The target was an HAD-IA family hydrolase from Morganellaceae.

Target sequence: MKKNEYYVKLLGELSEKDILPGVKDFIIRANKLNIPCAVASASRNAPFILKKLNIDNYFNAIVDPALLSKGKPDPEIFLKAASSVDVLPQDAIGFEDAESGITALNRAGIFSVGVTADHSLLTGADLIISSFEEITPESVLKIKQ

Starting binder sequence: MLLFTVTDENGEEQDVYSDGLVDEDERRWARRAQRQARRAARRGESVKALLRRLLRRRRVEQALSSLLAV

Predicted structure:
Amino acid sequence: MKKNEYYVKLLGELSEKDILPGVKDFIIRANKLNIPCAVASASRNAPFILKKLNIDNYFNAIVDPALLSKGKPDPEIFLKAASSVDVLPQDAIGFEDAESGITALNRAGIFSVGVTADHSLLTGADLIISSFEEITPESVLKIKQ
Amino acid sequence: MLLFTVTDENGEEQDVYSDGLVDEDERRWARRAQRQARRAARRGESVKALLRRLLRRRRVEQALSSLLAV
Repeated sequence: MKKNEYYVKLLGELSEKDILPGVKDFIIRANKLNIPCAVASASRNAPFILKKLNIDNYFNAIVDPALLSKGKPDPEIFLKAASSVDVLPQDAIGFEDAESGITALNRAGIFSVGVTADHSLLTGADLIISSFEEITPESVLKIKQ
Repeated sequence: MLLFTVTDENGEEQDVYSDGLVDEDERRWARRAQRQARRAARRGESVKALLRRLLRRRRVEQALSSLLAV
């Protein structure tokens, strides 16, 4: 048995109420527009978490971190995410709340959206937002072009 | 992988493990979480309750903040 049994129980208590503001509306709208979405998380529990949040069905792929050679800021995870949905990096948009993730996106040649309440952070991102409530898939695509 | 150990308000050790590949973000988060846990312990506050709250938020953020849409 793993030493972290109570942390696994903690993840089992997650629900839709734990979804970050605006994310669910964003991915639902992306799905209606047939825009492929992939999860590029280093967490081995991402599939389980997304299922507990009841949003797993909106993602076309979840990168398996066990298959990664390097972590962020290396672009590998985002390049694998793009390839998993058969999209070139130049045609993708990536979302990150951390400096190393923004660096990874930029190194991958992927349009980078930094999500942070403090816009003095993540200054390397192509776009900085405070919350997913501020954007739609359409609005981000217009900015990217 | 073990990120850190902290002695709680009852003198018991609490271990926090990574949920995947450990990168700069996870290490930075771990340092902040450890400082908060040590402060809680000094104040006699529940370290276990604090860590549950921090981990709950962190794991959701990790799963969602790295989304790729095309």

All structures were generated by a model, and the effects on binding were predicted from them rather than measured.

## Step 1: Q62L

After Q62L, predicted affinity for the target was reduced. Q62, in the binder's second helix, had made a backbone hydrogen bond to target S41, and with leucine there the binder could not be placed reliably. Leucine has the same backbone, so that bond did not explain the loss. The starting design was kept.

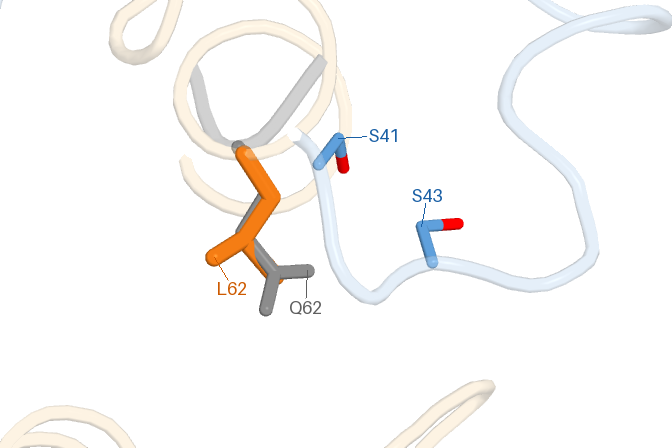
Q62L, with the old side chain in gray, the new one in orange, and target S41 and S43 in blue. Throughout, dashed lines are the polar contacts of just the one model drawn; the discussion ignores those that don't recur across predictions.

## Step 2: R56Q

By the model's reckoning, the R56Q variant bound about as well as the starting design. The arginine, also in helix 2, had rested against target L10 and L14 and formed a salt bridge with D18. Neutral glutamine gave up L14 and D18 but hydrogen-bonded to target E13 and the L10 backbone, which may have compensated. The swap was dropped.

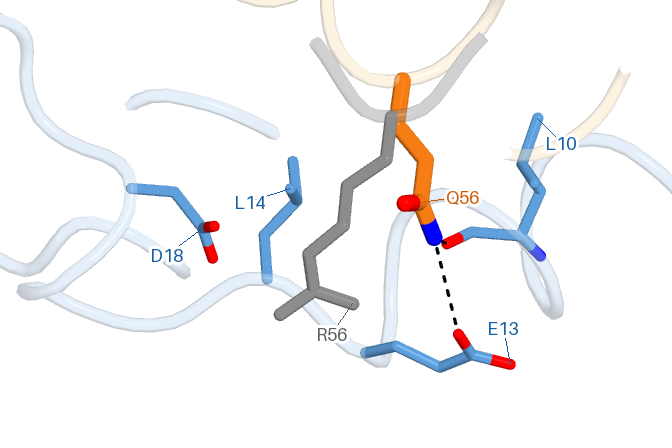
R56Q beside target L10, E13, L14 and D18.

## Step 3: D23I

D23I amounted to a neutral swap for predicted binding. The aspartate, in a binder loop, had only grazed target K72, whereas isoleucine lay against both G71 and K72. Binder L21 meanwhile lost its contact with target G71, so packing was perhaps just redistributed. The starting design remained in use.

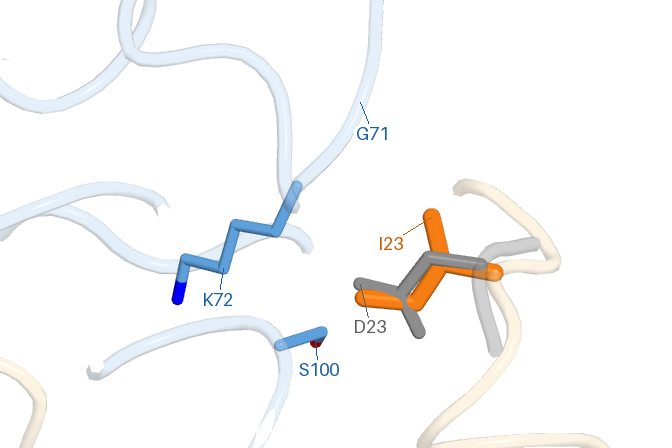
D23I near target G71, K72 and S100.

## Step 4: S65Q

The S65Q variant was compared with the starting design, and its predicted binding was judged better. The short serine, in the loop before the binder's third strand, had hardly reached target F95 and E96. Glutamine hydrogen-bonded to target K72, E96 and D97, and its backbone paired with that of A40. Its longer reach and its amide, which both donates and accepts hydrogen bonds, probably suited this patch of mixed charge. S65Q was carried forward.

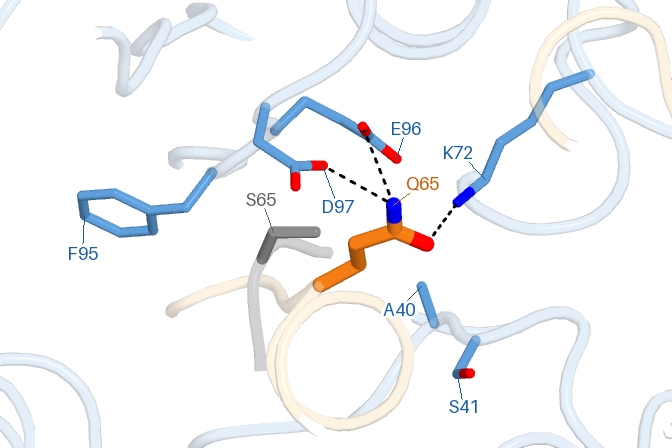
S65Q among target A40, K72, F95, E96 and D97.

## Step 5: D25F/R56Y

D25F/R56Y left the design a far weaker predicted binder, with no dependable placement on the target. Binder D25, in helix 1, had hydrogen-bonded to target S100 and G101, while binder R56 had formed salt bridges with target E13 and D18. Bulky, uncharged rings plausibly fitted these polar sites poorly, although neither swap could be blamed individually. Both were discarded.

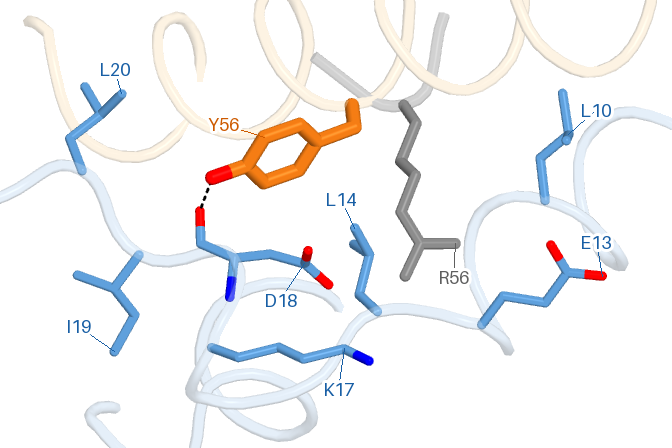
R56Y with target L10, E13, L14, D18 and their neighbors.

## Step 6: S66F/V70R

As for S66F/V70R, it was predicted to bind the target better than the best design so far. Serine 66, in binder strand 3, had offered only backbone pairing with target F95. Phenylalanine kept this and nestled among target F26, I27, C37, F59, F95 and F132, a hydrophobic cluster well suited to an aromatic ring.

At the binder's C-terminus, arginine retained valine's contacts with target D91 and L141 but lost I93 and K144. Filling the cluster was a plausible source of the gain, but the swaps were never tested separately. Both were carried forward.

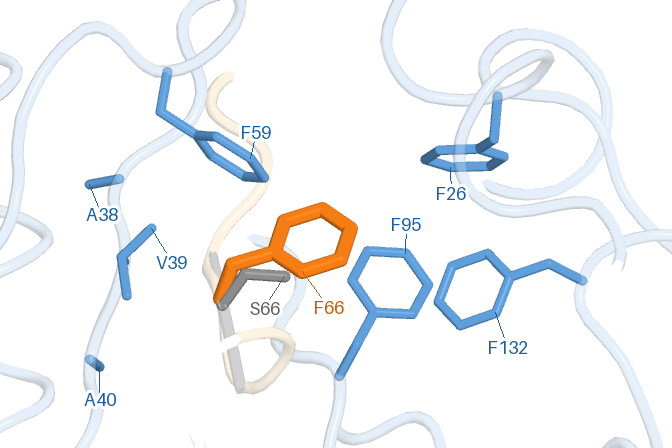
S66F surrounded by target residues including F26, F59, F95 and F132.

## Step 7: Q62E/L68F

After Q62E/L68F, computed affinity was greatly reduced. Glutamate kept the backbone hydrogen bond to target S41 but lost glutamine's contact with S43. In binder strand 3, phenylalanine retained leucine's hydrophobic partners and added target A30, F95 and V140. The contacts alone did not explain so large a drop; a poorly accommodated charge at 62 or crowding at 68 might have contributed. Neither swap was kept.

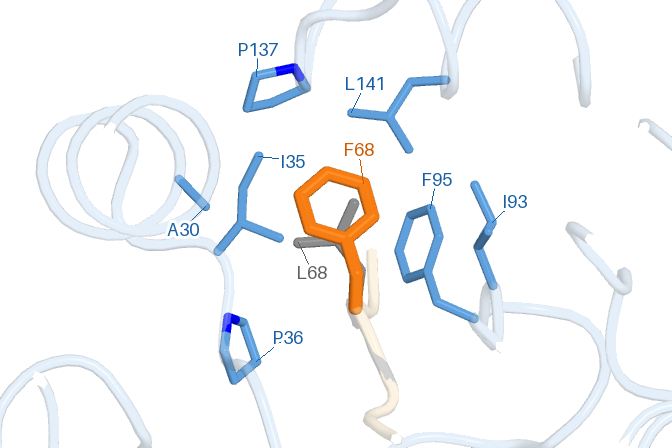
L68F amid target A30, I35, I93, F95, P137 and L141.

## Step 8: L55A

By the model's estimate, the L55A variant was a weaker binder than the best design so far. Leucine, on binder helix 2, had leaned on target Y7, whereas alanine touched L10 instead. Binder Y17 and D19 picked up contacts with the tyrosine, but these apparently could not replace a large aliphatic side chain against its ring. The leucine stayed.

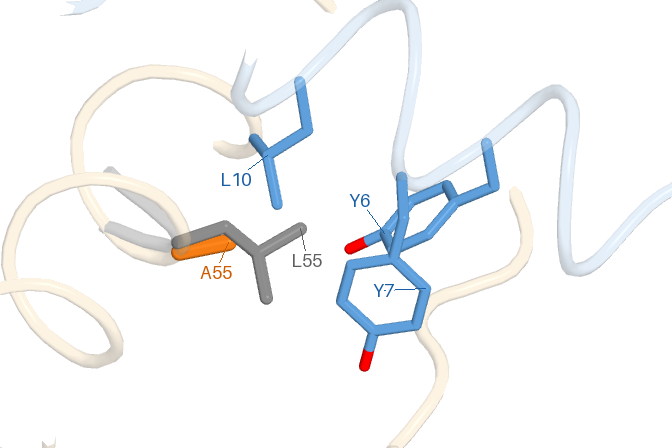
L55A next to target Y6, Y7 and L10.

## Step 9: D19R

D19R counted as a downgrade to predicted binding. This binder loop aspartate had hydrogen-bonded to target S43 and N45, and its backbone had paired with that of R44. Arginine lost all of this and lay against target Y7, while nearby binder L21 lost its backbone bond to target A42. The long, positive side chain seemed to unseat a loop that the compact aspartate had held in place. The swap was set aside.

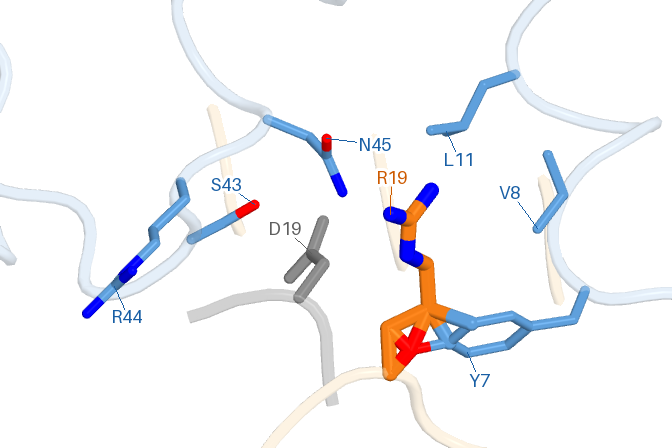
D19R with target Y7, S43, R44 and N45.

## Step 10: E13S

When the E13S variant was weighed against the best design so far, its modelled binding was judged equivalent. The binder's own E13, in strand 2, had only brushed target K3. Serine made a backbone hydrogen bond to that lysine, an interaction that needs no particular side chain, so the position probably mattered little. The swap was not adopted.

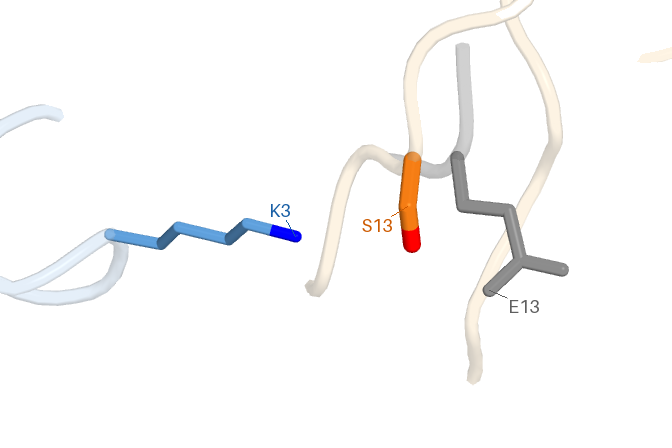
Binder swap E13S beside target K3.

## Step 11: V60A

V60A made the design a much weaker binder in the prediction. Valine, in binder helix 2, had sat against target L14 and D18, and alanine reached only D18. Farther along the helix, binder Q62 and A63 lost touch with target S43 and A46, respectively. The branched side chain may therefore have both covered L14 and helped seat the helix. Valine was retained.

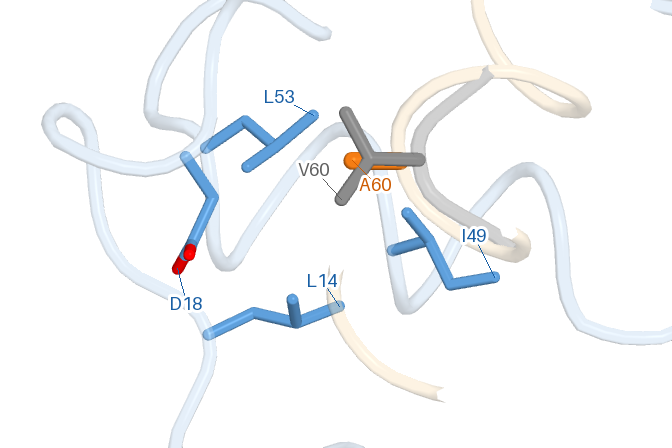
V60A near target L14, D18, I49 and L53.

## Step 12: D19N/L67A

The verdict on D19N/L67A was that it was expected to bind the target far worse. Asparagine kept a hydrogen bond to target N45 and touched Y7, but lost the bonds to S43 and R44. In binder strand 3, alanine preserved backbone pairing with target A38 but gave up leucine's packing against F78, A81, A82 and I110. Polar and hydrophobic anchors seemed to weaken together, with the share of each unresolved. Both swaps were dropped.

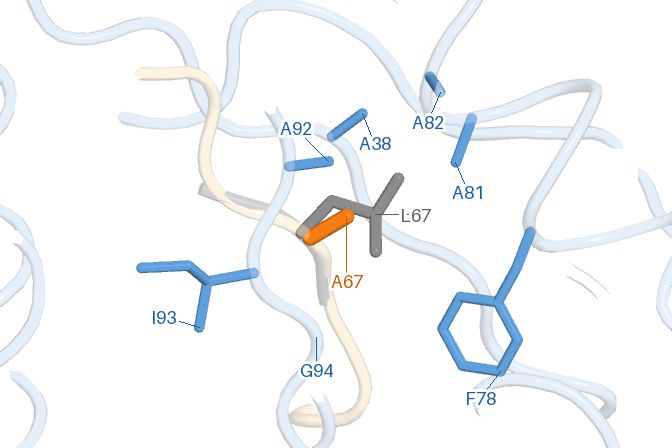
L67A with target A38, F78, A81, A82 and nearby residues.

## Step 13: L51F/R70Y

After L51F/R70Y, predicted affinity was essentially unchanged. Binder L51, in helix 2, had scarcely met target Y7, and phenylalanine found no lasting partner. Tyrosine 70 kept the backbone bond to target D91, added packing against I35, I93 and P137, and hydrogen-bonded to the P137 backbone. Binder F66 and L67 lost some of their own packing, however, which may have offset these additions. The pair was not carried forward.

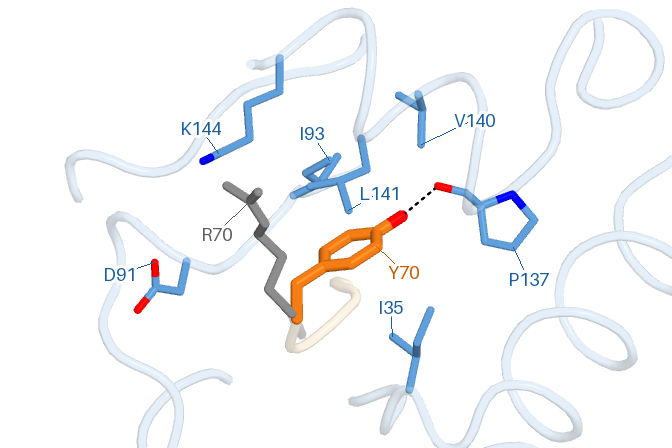
R70Y among target I35, D91, I93, P137 and L141.

## Step 14: L67G

The model reckoned the L67G variant a weaker binder than the best design so far. Like alanine before it, glycine maintained the backbone bond to target A38 while losing F78, A81, A82 and I110. Binder D25 also lost hydrogen bonds to the target backbone. Made on its own, this swap suggested that strand pairing was not enough here and that leucine's hydrophobic bulk mattered. L67 was kept.

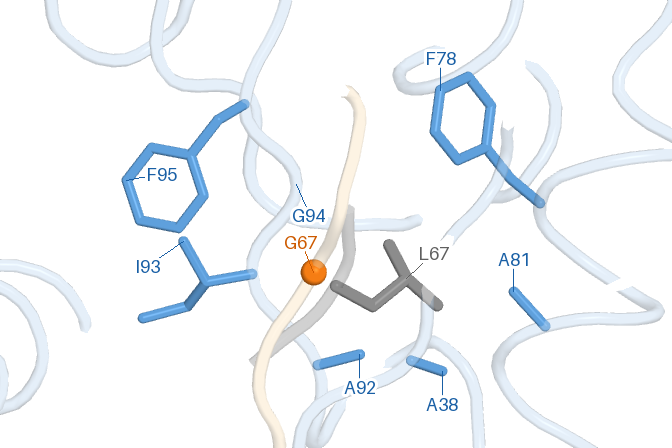
L67G alongside target A38, F78, A81 and A92 through F95.

## Step 15: D25H

D25H came out as a downgrade to computed binding. Histidine removed a negative charge from the vicinity of target E96, but it kept only the contact with A98 and lost aspartate's hydrogen bonds to S100 and G101. A carboxylate readily accepts hydrogen bonds from backbone amides and hydroxyls, and that apparently outweighed any repulsion from E96. The swap was discarded.

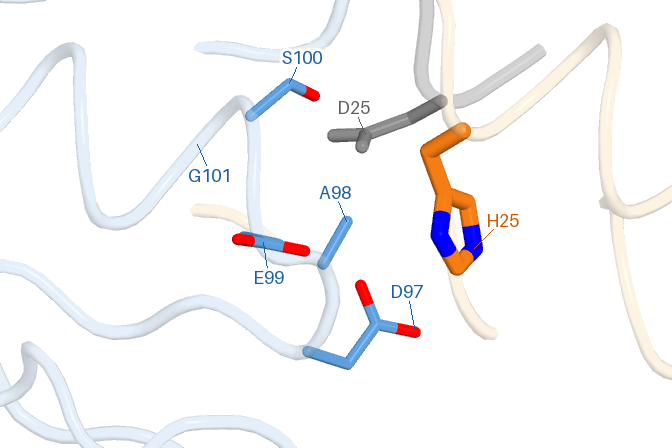
D25H next to target D97 through G101.

## Step 16: D25E

The D25E variant was set against the best design so far, and its predicted binding was judged better. Glutamate remained near target E96 and no longer hydrogen-bonded to S100, but it kept the bond to the G101 backbone and the packing against A98 and S100. It also reached target K72, whose backbone gained a hydrogen bond from binder D23. The extra methylene probably extended the contact surface while preserving the carboxylate that histidine and phenylalanine had lacked. D25E was kept.

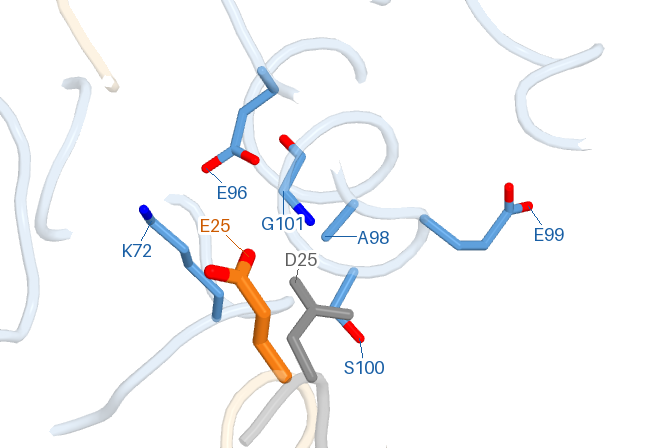
D25E with target K72, E96, A98, S100 and G101.

## The final design and what the predictions favored

The best design overall carried D25E/S65Q/S66F/V70R. It was predicted to bind far better than the starting design, and its interface was modelled with confidence.

Final binder sequence: MLLFTVTDENGEEQDVYSDGLVDEEERRWARRAQRQARRAARRGESVKALLRRLLRRRRVEQALQFLLAR

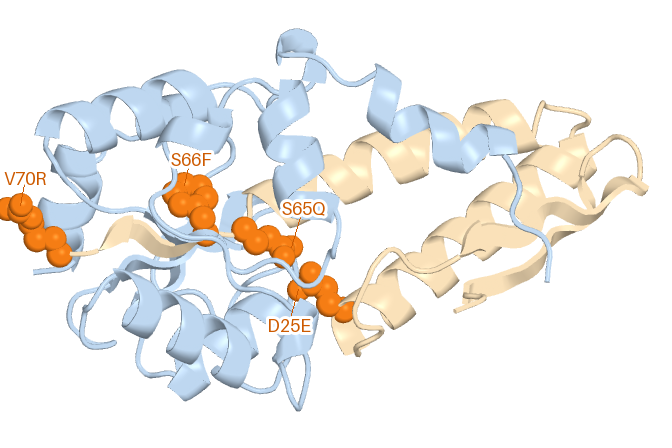
The final complex, with the target in pale blue, the binder in pale orange and the side chains changed from the start as orange spheres.

The predictions favored a binder whose third strand paired with the target backbone and also filled the hydrophobic spaces beside it. That meant leucine at 67 and phenylalanine at 66, although the latter was only introduced together with V70R. Along helix 2, they favored aliphatic side chains larger than alanine, with binder L55 against target Y7 and binder V60 against target L14.

At the polar sites, the preferred binder residues were glutamine at 65 for target K72, E96 and D97, aspartate at 19 for the target's S43 to N45 stretch, and an acid at 25, preferably glutamate, near target G101. Binder positions 13, 23, 51 and 70 tolerated substitution, and 56 accepted glutamine.

The predictions argued against trimming the binder's hydrophobic anchors, replacing Q62 with leucine, or putting arginine at 19 or a ring at 25. Q62E, L68F and R56Y also warranted caution, though each appeared only in a double swap. Extra contacts alone were no guarantee of stronger predicted binding.